The target is a bacterial DUF1905 domain-containing protein.

Target sequence: MHDFKAEIEIIGINPFVFLPQDILESLFKTAGKNKGKIPVRLLIGGQDFEQTLIKYSGYWRLYLNASMRKLARKEVGDVIALKIAFDPNERVVPFHPKLRKALAQNKEANVGFGKLSPSLQNEISKYLSYLKTEESIERNIDKAIKYLRGEGKFLGRSLPEKSAKS

Starting binder sequence: NEEEERIEELEKEREKLQKKIAELVQKLIEAKKEGNIELFRKYYLEMEKALAEYYEFLFKHPEIFDEEGPYDVDYIMEYFSEFLNQ

The predicted pose of the binder on its target:
């Protein structure tokens, strides 16, 4: 892992740090890419965190969430010490609890969900987790259940086939 | 060649969709700080639509979705969630 210190800056309402250029380039070499998202593991105050390094508006930034800043007892304007490495491990996306409940209540939709790739299963759960009002969550779960039964589209996608024999 | 150019064009379109979501999240945060419930609701519906358009784009282009796992919106939405939970 790479050790460094950086001043916590802010863009809009997002606290972040810049990485030293040599560390950033080392992460690119280890990840085998210099574009898109680069998953990283952080050590802050001896605690592990998952984070993703992204480029936005021309700059690579490492965003520091509230838990990270509280643990370090650091805020915008402070210098924070941290360790960083590329994280090759697959990221686990929590199963959306309302989707899980809806699937438990509809066996056909649950079978349809199980036929999806793990990647697509994760993206559906992630999309639902971004919705913040009860109305939008309920509407989108209803659409997802219909899609998983082969009865419509969800996010522009239809199931490839629905067969009475399966 | 042609495939590399097509992927690059798709990545540019993905970034455009990401910027739209980022701008709407910023407007949502500002409306929430001002206590403007009506404006917050307006921007939330726009953000939901933009988010759905982003995911629809990814699902139409499985070579980006499955192979490169573009989770570019994750930071934007994680930050928004943290703000709402403060």

All structures and binding effects described here are model predictions, and none is an experimental finding.

The first candidate carries F65L, Y75L, E78M and E82K. Binder loop residue F65 rests against target E123. In the binder's third helix, Y75 lies across target Q51, T52, I54 and Y63, E78 hydrogen-bonds to target N65, and E82 leans on the same residue. As for these swaps, the binder ends up binding worse in the prediction. L75 only grazes target Q51 and T52, and the other new side chains find no lasting partner, so the cost may be shared.

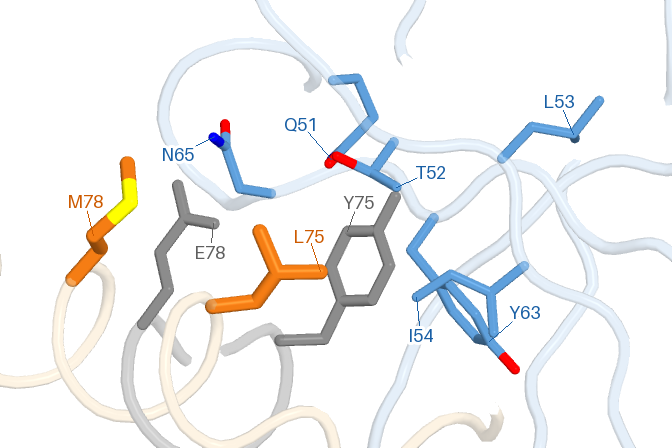
Binder swaps Y75L and E78M near target Q51, T52, I54, Y63 and N65, with old side chains gray, new ones orange and target residues blue. Here and below, any dashes link polar atoms that lie close in one sampled model; the text goes by what most predictions agree on, which may be fewer bonds.

The next candidate combines E68D, at a loop position with no stable target contact, and M77T, where the third helix meets target Y130. With these swaps, the binder is expected to bind much less tightly, and no reliable complex is modelled. A short, polar threonine probably covers the tyrosine ring poorly, although the loop change may contribute.

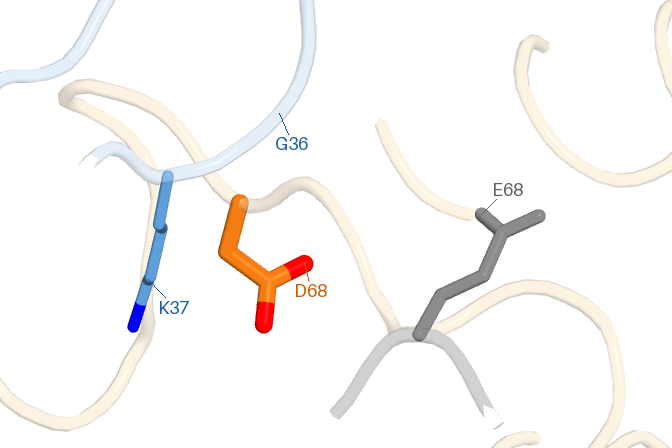
E68D, overlaid on the earlier pose, near target G36 and K37.

K19R, E48Q, A52M and Y79I come together. Binder K19 grazes target Y56, A52 sits against target Y127, and Y79 against target I13 and N14. E48, in the second helix, touches target L131, forms a salt bridge with R139 and hydrogen-bonds to N140. The combination likely disfavors complex formation strongly, and its placement is uncertain. Glutamine lacks the charge that pairs with target R139, and methionine may crowd the space alanine occupied.

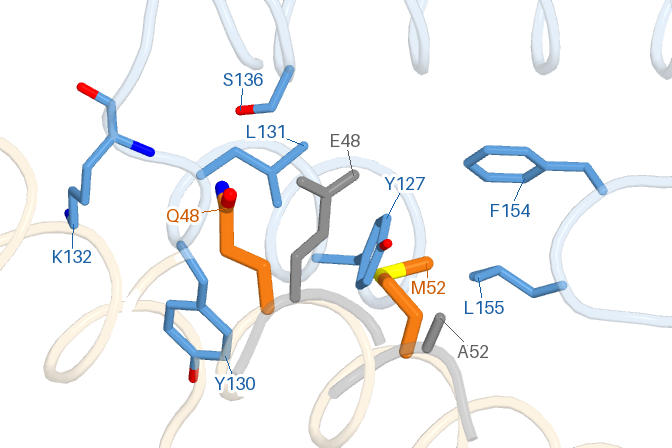
E48Q and A52M, overlaid on the earlier pose, near target Y127, Y130 and L131.

E48I and D74L replace that glutamate and an aspartate of the third helix, which pairs with target K37 and K126 and hydrogen-bonds to Y130. This variant looks like a much worse binder than the best design so far, with no dependable docking position. Hydrocarbon side chains offer neither charge nor hydrogen bonds, which plausibly leaves these polar target groups without partners.

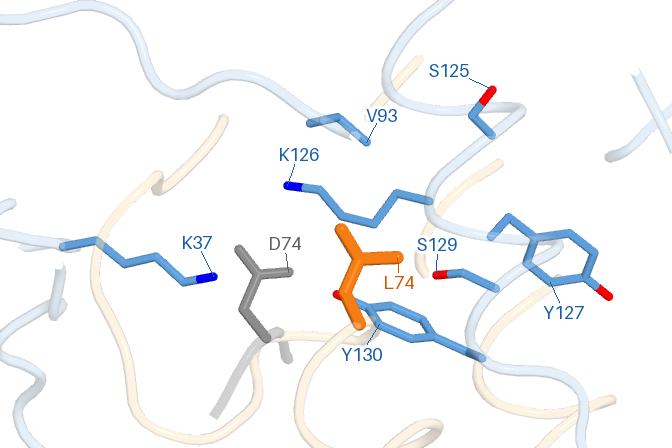
D74L, overlaid on the earlier pose, near target K37, K126 and Y130.

Another candidate carries F59A, F65R, F80Q and E82T. F59, in the second helix, nestles among target L120, E123, L155 and R157, while binder F65, F80 and E82 touch target E123, K132 and N65, respectively. As for this set, the binder ends up with weaker predicted binding. A59 reaches only target R157, and R65 has no lasting contact. Q80 hydrogen-bonds to the backbone of target Y130 and T82 meets target A66, but this apparently fails to replace the lost aromatic packing.

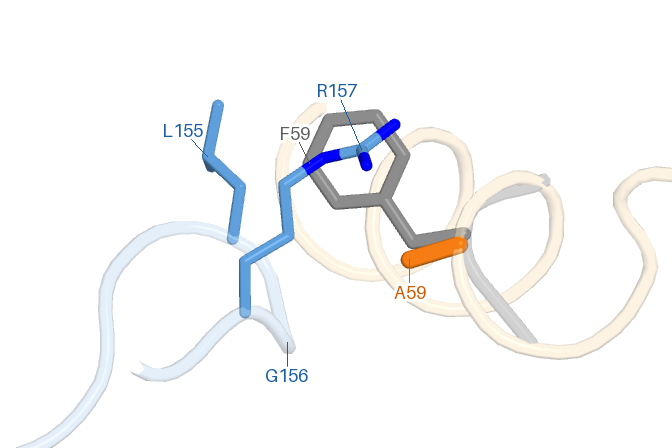
F59A, with the old binder overlaid on the new pose, near target L155, G156 and R157.

E11A changes a first-helix residue with no regular target contact, and Y75M replaces the tyrosine that spans target Q51, T52, I54 and Y63. With both swaps, the binder is expected to bind about as tightly, and the starting design is retained. M75 merely brushes target N14, Q51 and I54, while the backbone of binder P70 gains a hydrogen bond to target N14. The tyrosine seems less essential than its footprint suggests.

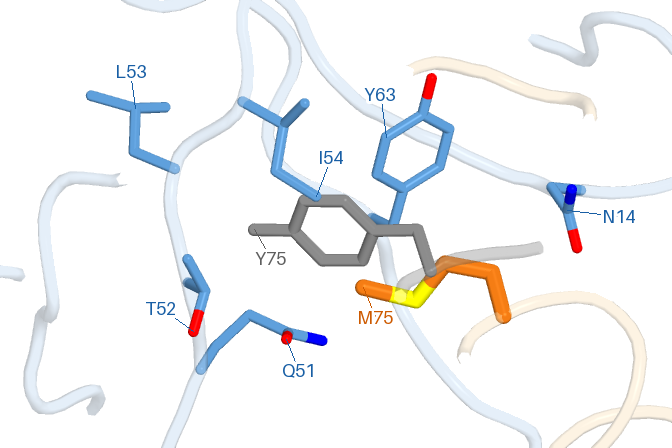
Y75M near target N14, Q51, I54 and Y63.

The following candidate has I37L, F65Y, E82D and F83Y. Binder I37 and F83 make no stable contact, whereas F65 touches target E123 and E82 touches target N65. Together the swaps likely disfavor complex formation. Y65 keeps the contact with target E123, and D82 moves to target A66. Elsewhere, binder Y44 loses its hydrogen bond to target S136, and binder E48 bonds to S136 instead of N140. This rearrangement may matter, but the local contacts do not explain it.

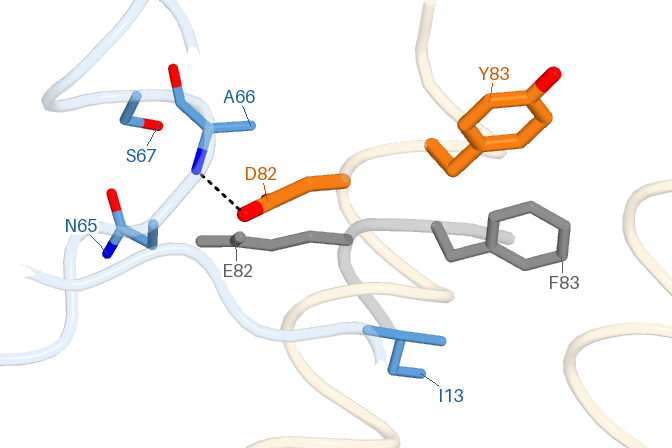
E82D and F83Y near target I13, N65, A66 and S67.

F80Q and L84E alter two residues late in the third helix, both lying against target K132. The variant looks like a far worse binder than the best design so far, and it has no convincing modelled position. F80Q was compatible with docking in an earlier candidate, which casts suspicion on L84E or the pairing. The lysine's long aliphatic stem may need nonpolar cover more than its tip needs an opposite charge.

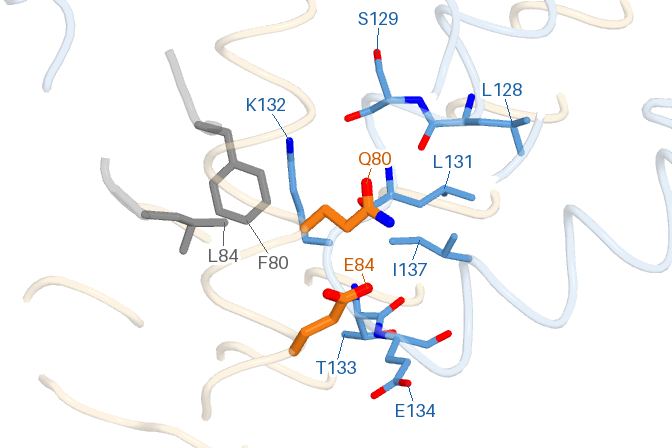
L84E and F80Q, overlaid on the earlier pose, near target L131, K132 and T133.

L51I, F65Y, E82L and L84V follow. L51, in the second helix, sits against target Y127 and Y130, and binder F65, E82 and L84 touch target E123, N65 and K132, respectively. As for this combination, predicted binding ends up much worse, without a trustworthy pose. Isoleucine and valine branch close to the backbone, so they may fit these sites, and the helices, less well than leucine.

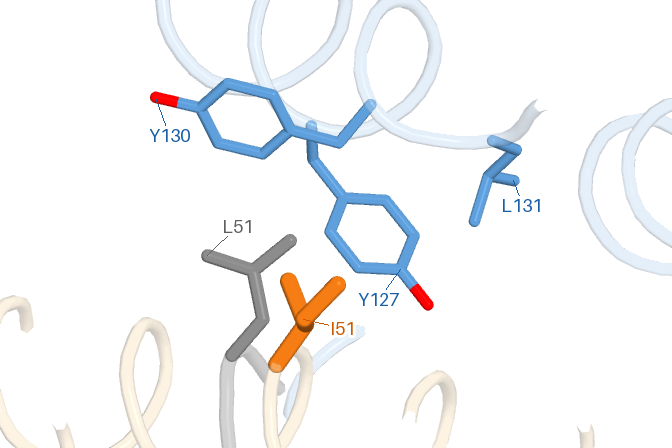
L51I near target Y127, Y130 and L131.

Y55V and Y75W change two tyrosines. Binder Y55 lies in the second helix against target E123, Y127, Y130 and L155, and binder Y75 covers the patch around target I54 and Y63. With these swaps, the binder is expected to bind far less tightly, and the complex is poorly defined. Valine probably leaves a gap beside the target's aromatic rings, while tryptophan may be too bulky at position 75.

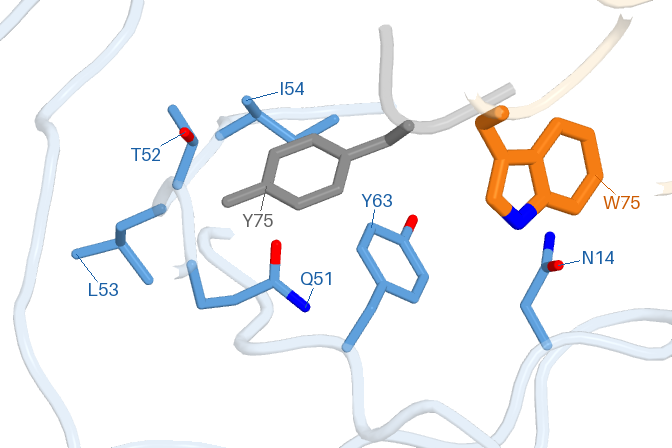
Y75W, overlaid on the earlier pose, near target Q51, T52, I54 and Y63.

Q26M replaces a first-helix residue that grazes target I13, and D66T a loop residue with no consistent contact. The pair likely leaves complex formation about unchanged, so the starting design stays. Neither new side chain engages the target, which fits the neutral result, although binder P70 again gains a backbone hydrogen bond to target N14.

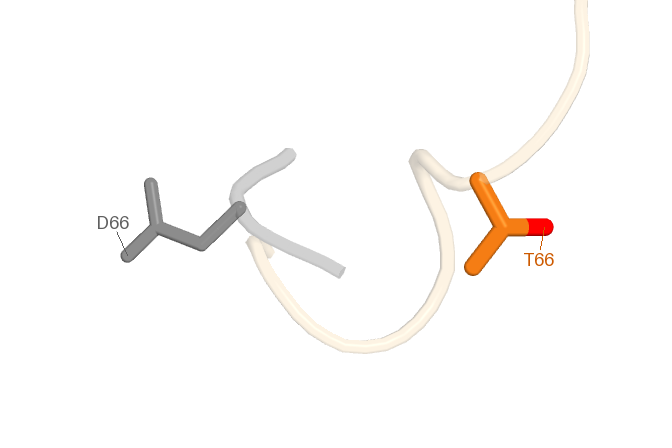
D66T, with the old binder overlaid on the new pose and no target residue close enough to draw.

A22M lengthens a first-helix residue that has no stable contact, and Y79H changes the ring lying against target I13 and N14. This variant looks like a better binder than the best design so far, and both swaps are carried forward. M22 now reaches target I13, while H79 keeps I13 and loses N14. Extra nonpolar cover for this loop isoleucine is a plausible reason, though the swaps were not tested separately.

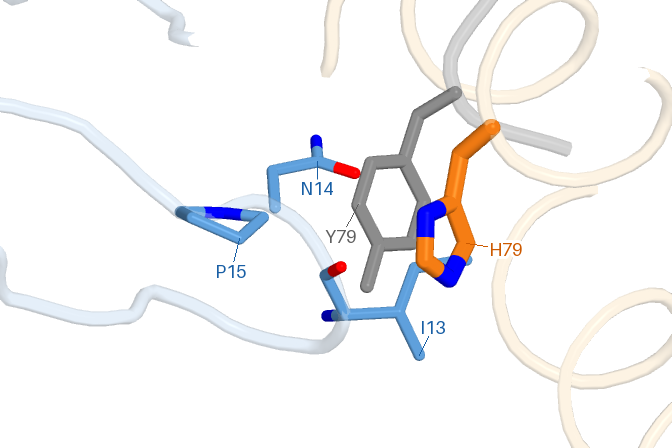
Y79H near target I13, N14 and P15.

On this new background, V25G changes a first-helix residue with no steady contact, and E56L a second-helix residue beside target L155 and G156. As for these swaps, the binder ends up far weaker in the prediction, with no reliable placement. Glycine may destabilize the binder's own helix, and leucine may suit the target loop poorly, but the contacts cannot settle the cause.

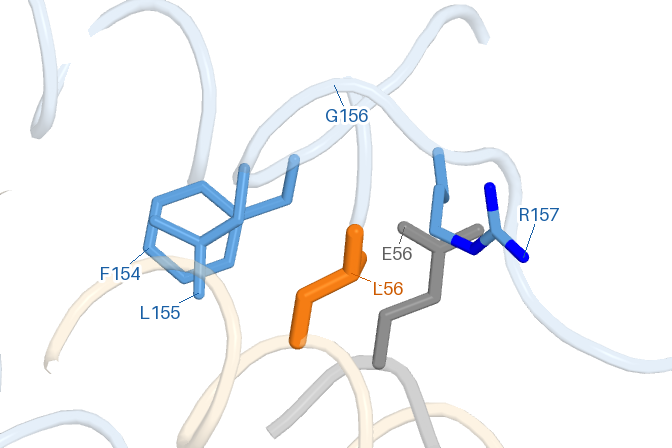
E56L near target F154, L155, G156 and R157.

Y55F, D72S, Y75I and M77F are introduced together. In the best design so far, Y55 touches target E123, Y127, Y130 and L155, loop residue D72 forms a salt bridge with target K37, Y75 touches target Y63, and M77 touches target Y130. With this set, the binder is expected to bind more tightly, and all four swaps are kept. F55 trades target L155 for K126, F77 spans target Y130 and K132, and I75 settles against target I13 and N14. S72 gives up the salt bridge and only brushes N14, but the backbones of binder G69 and P70 gain hydrogen bonds to target N14 and I13. Broader nonpolar packing and a better-seated loop may share the credit.

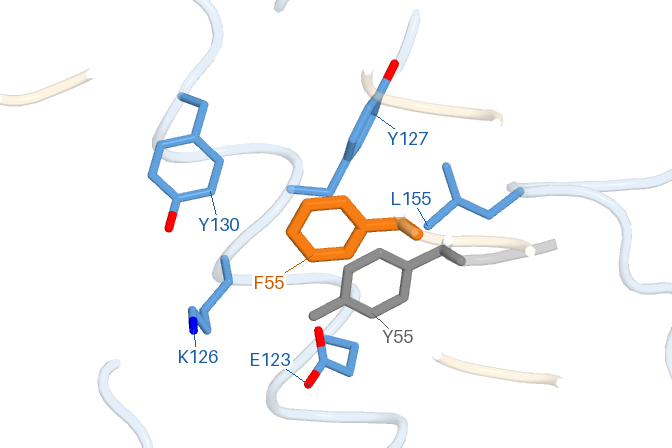
Y55F near target E123, K126, Y127, Y130 and L155.

Building on that design, a candidate carries E48L, F65M, E68R and S72N. Binder E48 holds target R139 and N140, while in the loop F65 touches target K37, E68 touches target I54 and S72 grazes target N14. These swaps likely disfavor complex formation strongly. The binder docks differently, with L48 and M65 disengaged and N72 making only glancing contacts. R68 forms a salt bridge with target E50 and hydrogen bonds with T52 and V92, which apparently cannot make up for the original arrangement.

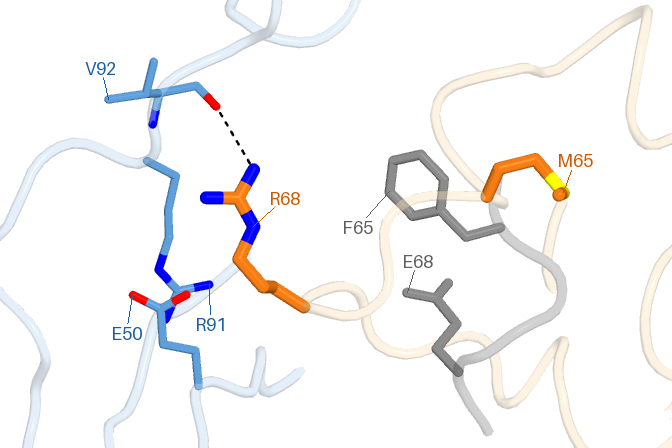
E68R and F65M, with the old binder overlaid on the new pose, near target E50, R91 and V92.

L58A, I75L, F77Q and E78D form another candidate. Binder L58 has no stable target contact, I75 meets target I13 and N14, F77 covers target Y130 and K132, and E78 touches target N65 and hydrogen-bonds to the backbone of A66. The variant looks like a much worse binder than the best design so far. The pose shifts, L75 turns to target Y63, Q77 keeps only target Y130, and D78 only target N65. Binder Y44 also loses its hydrogen bonds to target K132 and S136. A polar residue at position 77 and a shorter reach at 78 may both loosen the fit.

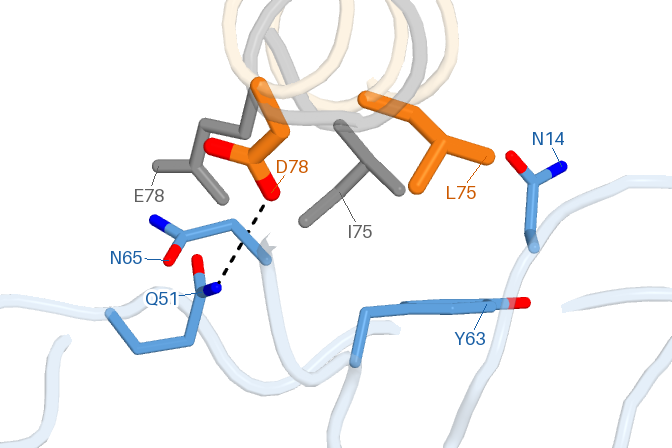
I75L and E78D, with the old binder overlaid on the new pose, near target N14, Q51, Y63 and N65.

The best design overall carries A22M, Y55F, D72S, Y75I, M77F and Y79H. It is predicted to bind far better than the starting design, through a confidently modelled interface.

Final binder sequence: NEEEERIEELEKEREKLQKKIMELVQKLIEAKKEGNIELFRKYYLEMEKALAEYFEFLFKHPEIFDEEGPYSVDIIFEHFSEFLNQ

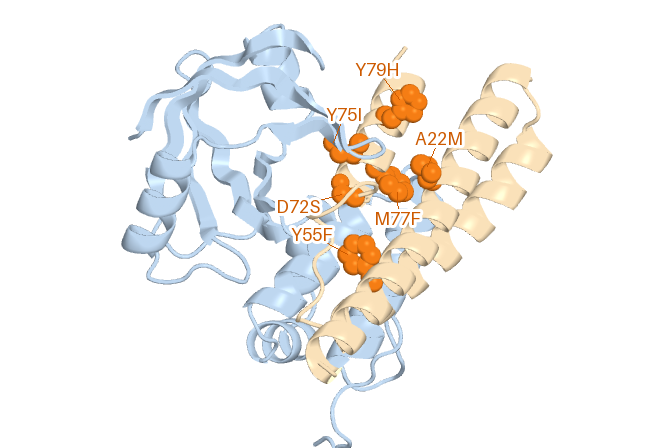
The final complex, with the target pale blue, the binder pale orange and the side chains that differ from the start as orange spheres.

For this target, the predictions favor nonpolar cover along the helix bearing L120, E123, Y127 and Y130, supplied by binder L51, a small A52 and aromatic rings at 55, 59 and 77. Binder F80 and L84 extend that cover to target K132, while M22 and I75 meet target I13, beside backbone hydrogen bonds from the binder's loop. The favored polar anchors are binder Y44 at target K132 and S136, E48 at target R139 and N140, D74 at target Y130, and E78 at target A66.

Because the swaps always came in groups, the cautions for single positions are inferences. The predictions argue against removing the charge at binder position 48, which accompanied a large loss every time, and likewise against a nonpolar residue at 74, small residues at 55 or 59, polar ones at 77, and replacing leucine at 51 or 84.